Side-chain choices in a minibinder for a head decoration protein

The starting design was a helical minibinder of 87 residues, modelled with its second and third helices against strands and loops of a head decoration protein from Deferribacterales. All structures and binding effects described here were predicted by computer rather than measured.

Target sequence: MATVNGIIGHQTVTDKSVIDDRHPAVIRFKQFKADNGTIPAGEIVALDANGYVVSYDPASAATEATPVGVCIMDTDTSKDTIGNVVVHGTVIGKNLLTNGTASKPEETAALEANTLIWSF

Starting binder: LRERVRRMLRETIEAARGYPEFEEYKESLEQALELLDLASPRELIQMAYQAAHVNERMVRESDDPALRERARRQVRAFLREAEEMEQ

Here is the predicted structure of the unmutated complex.
């Protein structure tokens, strides 16, 4: 039986895989803020005031400080504004990013506290 | 391309209807339908693979033989169609 994980094609994304296969992932298509750079695979994401996906910003006083999921493919928002976000399931913790840099334990804890995602 | 993907999403949503254990997956496809007209060709292909993925989950996890049989047919059909659209 063929296996599909919601990534383009059957090809394995071995070096940048975000999804941990202990639990099936629920992936949603979400609208990203346009012209907001490239959101990399593994980036913890949040919503801006208009409900568009942006990078999680733990220093924000607004909605950007509340994680909603993890971006699973590099999304160049100058070209495409619809991207894939894991909202439920397990992810590979060492591959999580906050503003492009490996996520700290407190940032991973914020993801787990605010979503149905667990990192391993 | 867009109309093929719309059909794949709708058929998968319909197969999942009435099965609470797949409600979250069904909702993910309903959200894809809401964005369908904004999707680029690359994103449409991603939506097609997501429809196949949801059917694969139903094959693996449902206890209902009728749902599993329906989902099995849809997995095979949708993977073939998505691969054709990528080429």

At the centre, binder A32, L35, Q46, M47 and Q50 gathered around target F29, an aromatic strand residue. On one side, binder S40, R42 and E43 faced the target loop carrying D80. On the other, binder E24 and Y25 lay against target V26, and binder R57 reached target P24. Each candidate was compared with the reference, meaning the best design up to that point. Substitutions always refer to the binder.

The first candidate combined L38->N and E43->H. L38 had grazed target Q31 and I82, while E43 lay against target D80 and I82 and hydrogen-bonded to the latter's backbone. Predicted affinity fell sharply. The binder could not be placed reliably, so neither the new contacts nor the responsible substitution could be identified.

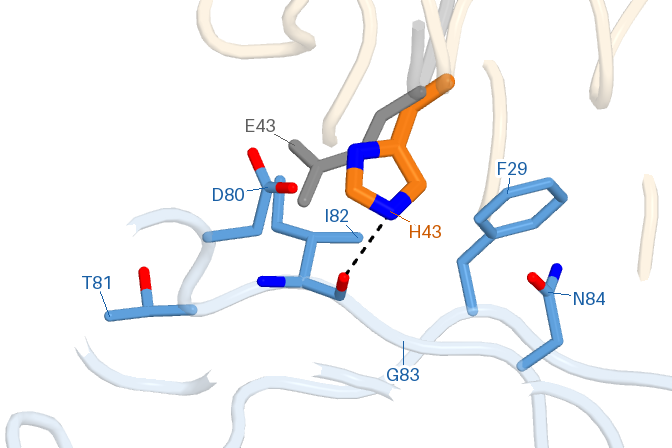
E43->H near target D80 and I82, with the old side chain gray, the new one orange and target residues blue. Here and below, any dashes link polar atoms that lie close in one sampled model; only those that persist from model to model count as bonds in the text.

A39->Q and S40->T altered the loop between the two contacting helices. A39 had lightly touched target I82, and S40 had hydrogen-bonded to target D80. This candidate came out far behind in the prediction, with no dependable binding arrangement. Both substitutions added bulk, possibly more than the loop could accommodate.

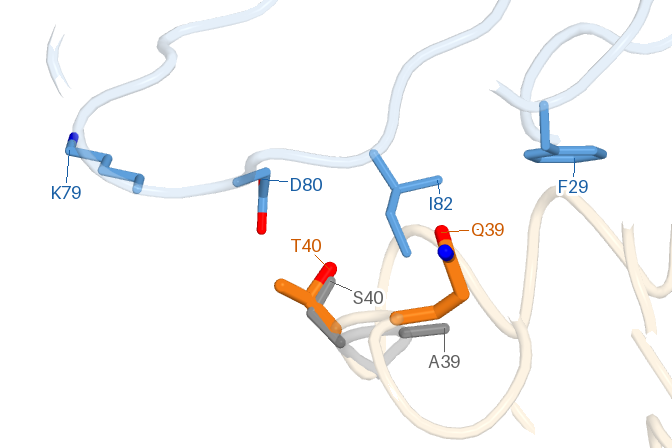
S40->T and A39->Q, laid onto the reference pose near target D80 and I82.

Next came Y25->Q and R57->V, at positions that had rested on target V26 and P24, respectively. The candidate was predicted to bind more tightly and became the reference. Q25 kept the contact with target V26 and hydrogen-bonded to the backbone of target A25, as did binder H53. V57 stayed on target P24, joined by binder E61. A compact nonpolar valine plausibly suited the proline ring, though the new hydrogen bonds may also have contributed.

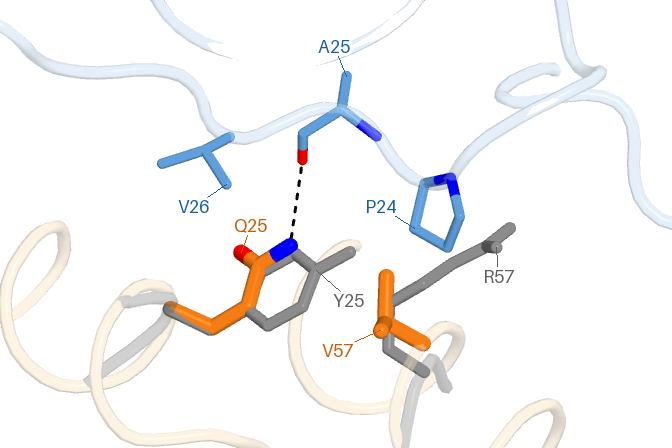
Y25->Q and R57->V beside target P24, A25 and V26.

V57->R was then paired with E86->R. V57 had sat on target P24, whereas E86, in the fourth helix, had no lasting target contact. The pair was predicted to destabilize the complex greatly. R57 touched target P24 and bonded to the backbone of target A25, but binder Q25 and H53 lost their bonds to that backbone, and Q25 left target V26. Arginine may have displaced its neighbours, although an indirect effect of E86->R could not be excluded.

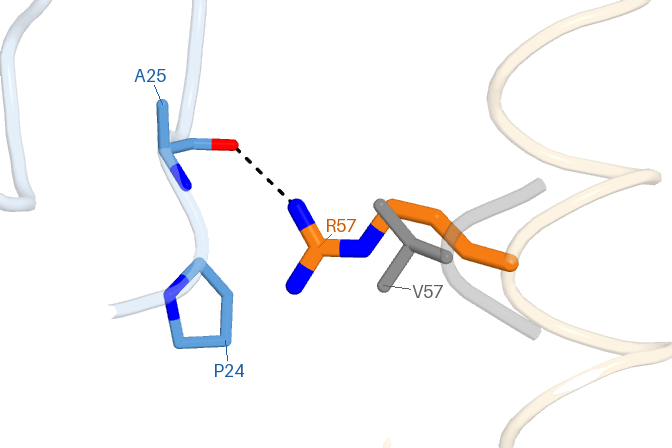
V57->R beside target P24 and A25.

Another candidate carried L35->H and Q46->E. L35 had nestled against target F29 and I82, and Q46 against target F29 and M73. It was predicted to bind much more weakly, and its placement was uncertain. A polar ring and a negative charge probably made poor partners for these nonpolar residues, since burying such groups means stripping away their water.

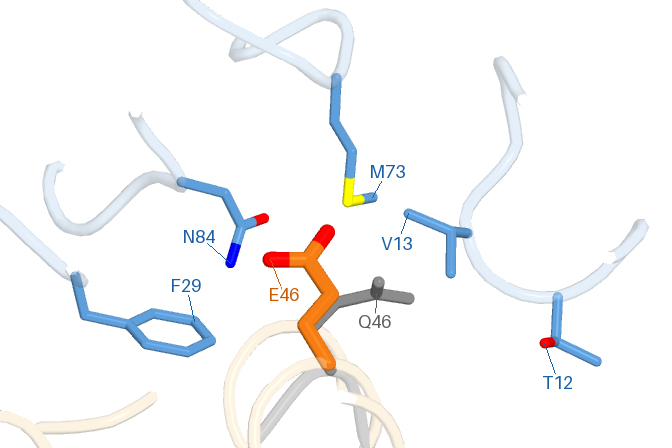
Q46->E, overlaid on the reference pose near target F29 and M73.

M47->G and E56->K both lay in the third helix, where M47 had leaned on target F29 and E56 had no persistent target partner. Predicted affinity dropped steeply, and no trustworthy arrangement emerged. Glycine removes the side chain and tends to loosen helices, making it the likelier cause, though it was not tested alone.

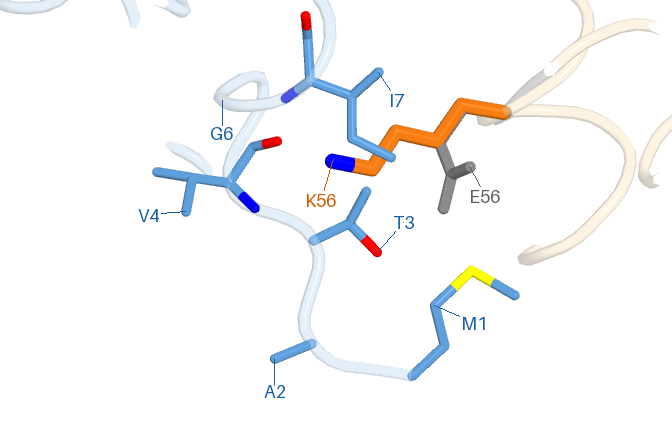
E56->K, laid onto the reference pose near target A2, T3 and V4.

M47->W came with E61->M, replacing residues that had touched target F29 and P24, respectively. The candidate fell far behind in the prediction. Both new side chains kept those partners, but the binder shifted. Binder Q31 left target R28 for F29, losing a hydrogen bond, and binder Q25 slipped off target V26. The large tryptophan ring may have forced this rearrangement.

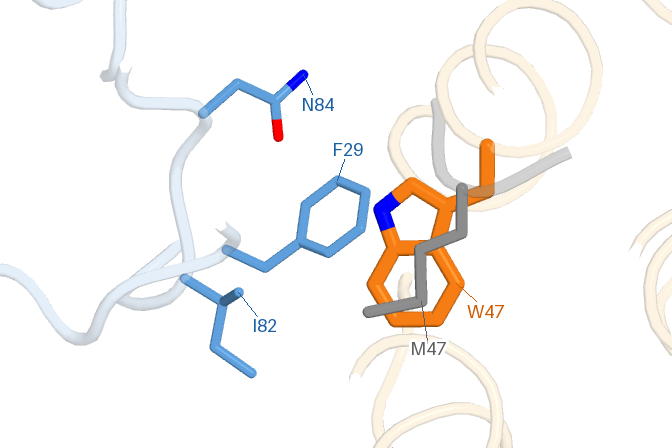
M47->W beside target F29, I82 and N84.

A39->T and R42->K were tried together. A39 had brushed target I82, and R42 had formed a salt bridge with target D80. Much weaker binding was predicted, without a reliable model of the contacts. Lysine kept the charge but may have lacked arginine's hydrogen-bonding geometry, or the branched threonine may have crowded the loop.

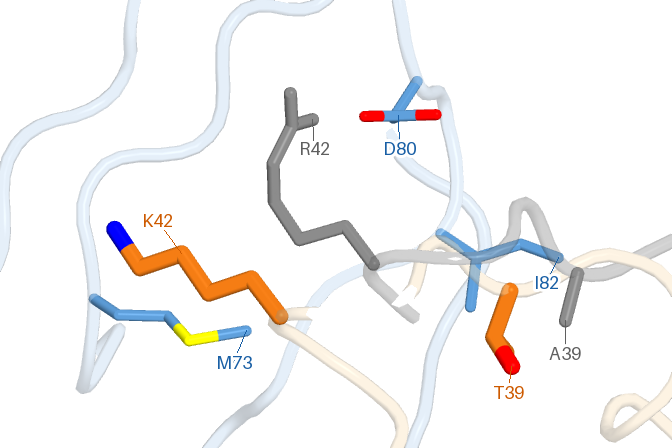
R42->K and A39->T near target M73, D80 and I82.

The next substitutions were S28->A and I45->V. S28 had only skimmed target V26, I27 and R28, and I45 had no consistent target contact. Predicted affinity rose, and both were carried forward. The contacts were essentially unchanged and did not explain the gain. One possibility is that alanine, which favors helices more than serine does, steadied the second helix.

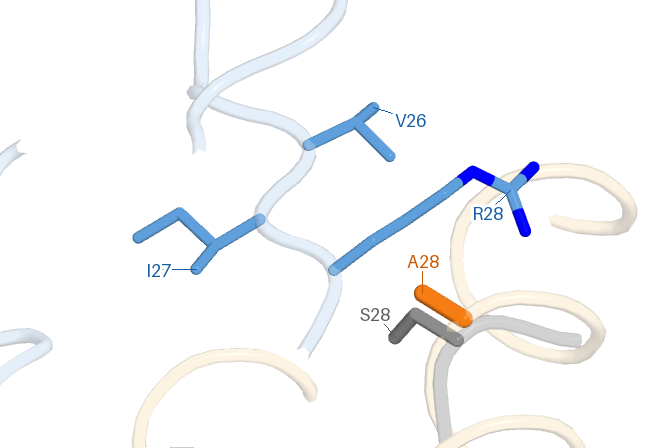
S28->A facing target V26, I27 and R28.

M47->D and Y49->V replaced a methionine on target F29 and a tyrosine on target H10. They were predicted to destabilize the complex severely, leaving the binder's position unresolved. Aspartate probably suited the face of an aromatic ring poorly, and valine may have been too short to stand in for tyrosine.

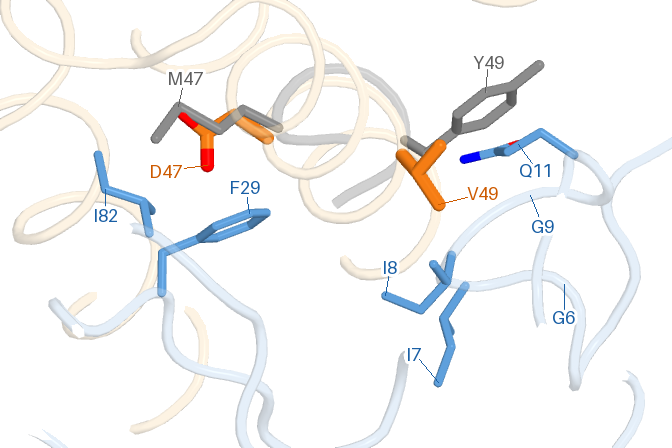
Y49->V and M47->D, overlaid on the reference pose near target I7, G9 and F29.

E24->D and E61->K followed. E24 had lain against target V26 and H88, hydrogen-bonding to the histidine, while E61 had touched target P24. This candidate came out behind in the prediction. D24 retained the hydrogen bond and the contact with target V26 but no longer packed against target H88, and K61 remained on target P24. Aspartate's shorter reach could account for the loss, as could the charge reversal at binder position 61.

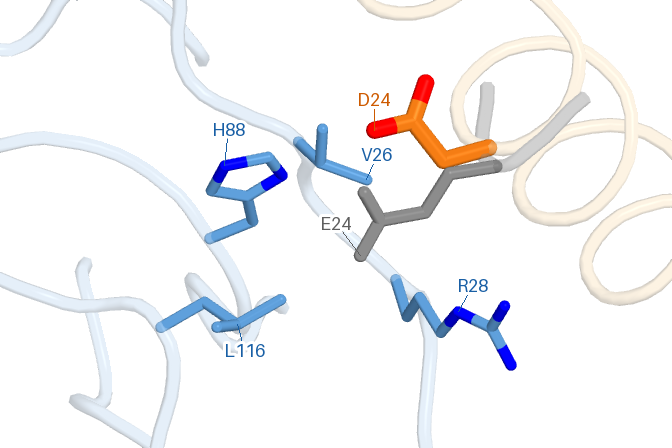
E24->D beside target V26 and H88.

E24->Q was combined with H53->V. E24 again started from its contacts with target V26 and H88, and H53 had touched target I7 and bonded to the backbone of target A25. Predicted affinity fell a long way. Q24 kept its contact with target V26 and its bond to target H88 but lost the packing against that ring, while V53 merely grazed target V4. Losing the backbone bond from H53 may have compounded a looser fit at binder position 24.

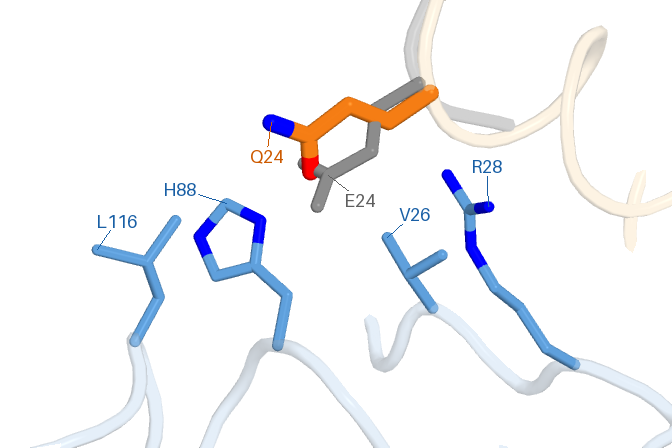
E24->Q beside target V26 and H88.

A28->Q and L38->I changed two lightly engaged residues of the second helix, A28 near target V26, I27 and R28, and L38 near target Q31 and I82. The candidate was predicted to bind far more weakly and could not be positioned with confidence. Glutamine may have been too large so close to the strand, though isoleucine's different branching could also have mattered.

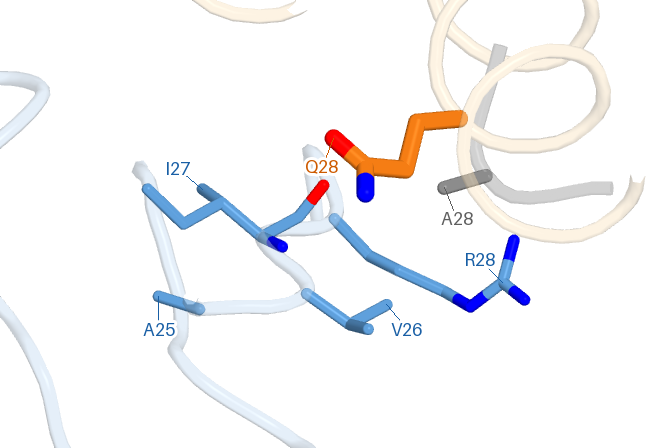
A28->Q facing target V26, I27 and R28.

L35->Q was paired with R42->K. In this reference, L35 had contacted target F29, K30 and I82, and R42 had held its salt bridge to target D80. The prediction put the candidate far behind and offered no dependable structure. A polar amide was probably a poor replacement for leucine, but R42->K had now appeared in two large losses and might have shared the responsibility.

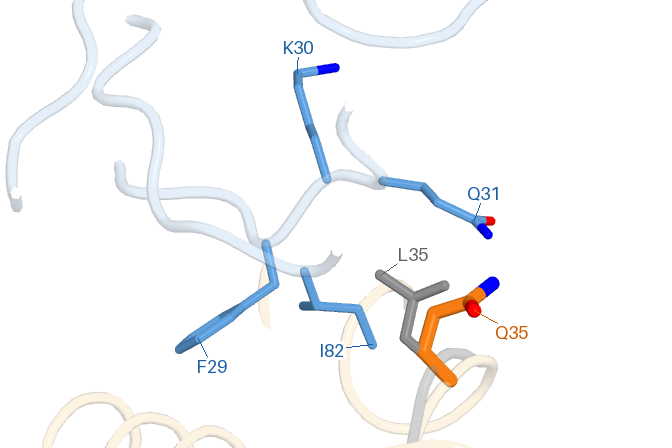
L35->Q, laid onto the reference pose near target F29, K30 and I82.

L35->R and E56->P replaced the same leucine on target F29, K30 and I82, along with a glutamate that just reached target A2 and T3. Strong destabilization of the complex was predicted, and the new contacts could not be read reliably. Arginine would bring charge to a largely nonpolar patch, and proline could kink the third helix, so either might have been enough.

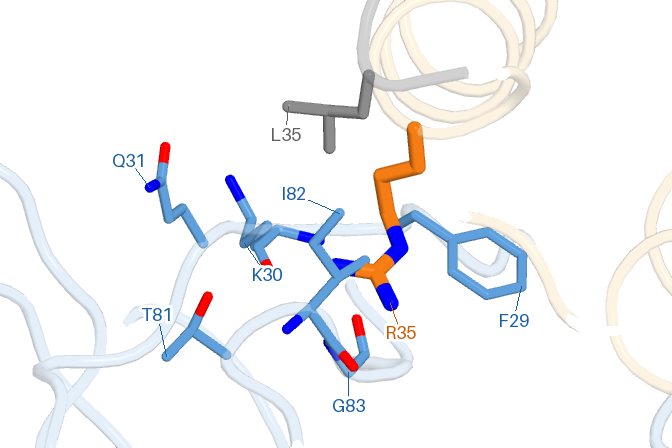
L35->R, overlaid on the reference pose near target F29, K30 and I82.

A32->S came with E43->A. By then A32 only brushed target F29, while E43 touched target I82 and bonded to its backbone, with its negative charge close to that of target D80. Predicted affinity rose greatly, and this candidate became the reference. S32 still brushed target F29, and A43 rested on target I82, now joined by binder L38. Binder Q46 gained a bond to the backbone of target V13, and binder H53 met target T14. Relief of charge repulsion probably outweighed the lost hydrogen bond, although E43->A was not isolated. The earlier histidine had also removed the charge, so small size may have mattered too, or L38->N may have masked a benefit.

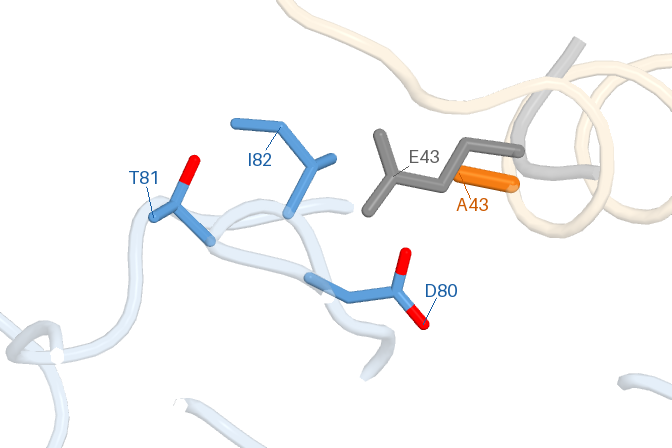
E43->A beside target D80, T81 and I82.

Q46->L and M47->V changed neighbours that had both lain on target F29. Q46 had also touched target T12 and M73 and bonded to the backbone of target V13. The candidate was predicted to bind much more weakly. Of those partners L46 kept only target M73, adding a backbone hydrogen bond with target N84, while V47 stayed on target F29. Other binder residues gained contacts with that phenylalanine, but binder L35 and L38 both lost target I82. The glutamine's polar tip and the methionine's reach may each have helped seat the helices.

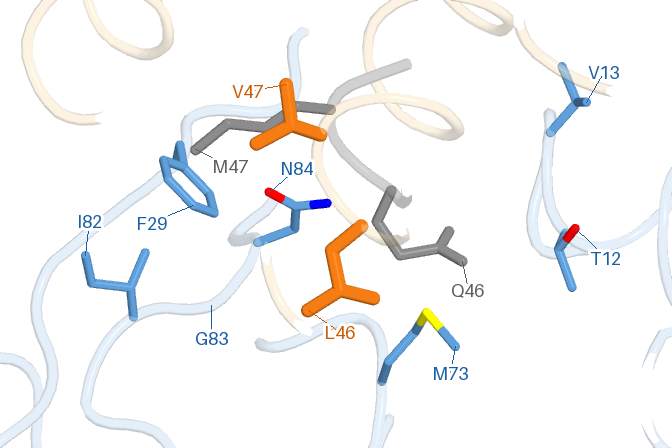
Q46->L and M47->V among target T12, V13, F29, M73 and N84.

The best design overall therefore carried Y25->Q, S28->A, A32->S, E43->A, I45->V and R57->V. It came out far ahead of the start in the prediction, with a confidently modelled interface.

Best binder: LRERVRRMLRETIEAARGYPEFEEQKEALEQSLELLDLASPRALVQMAYQAAHVNEVMVRESDDPALRERARRQVRAFLREAEEMEQ

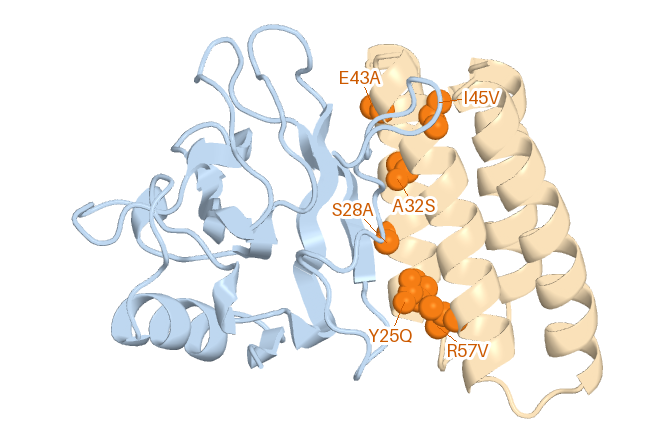
The whole final complex, with the target pale blue, the binder pale orange and side chains that differ from the start as orange spheres.

Because substitutions came in pairs, preferences at single positions remained inferences. The predictions favored a nonpolar centre, with binder L35 and M47 on target F29 and binder L35, L38 and A43 on target I82. Around it, they favored polar side chains that bond to the target's backbone, as binder Q25, Q46, Q50 and H53 did. Near target D80, the preferred binder combination was serine at 40, arginine at 42 and a small uncharged residue at 43. Across the interface, it was glutamate at 24 against target H88, alanine at 28 beside the strand and valine at 57 on target P24.

The predictions argued against an acidic side chain beside target D80, polar or charged residues at binder position 35, and added bulk at binder positions 28 and 39. They also disfavored designs that exchanged binder M47 for something shorter, bulkier or charged, or that put glycine or proline into the third helix.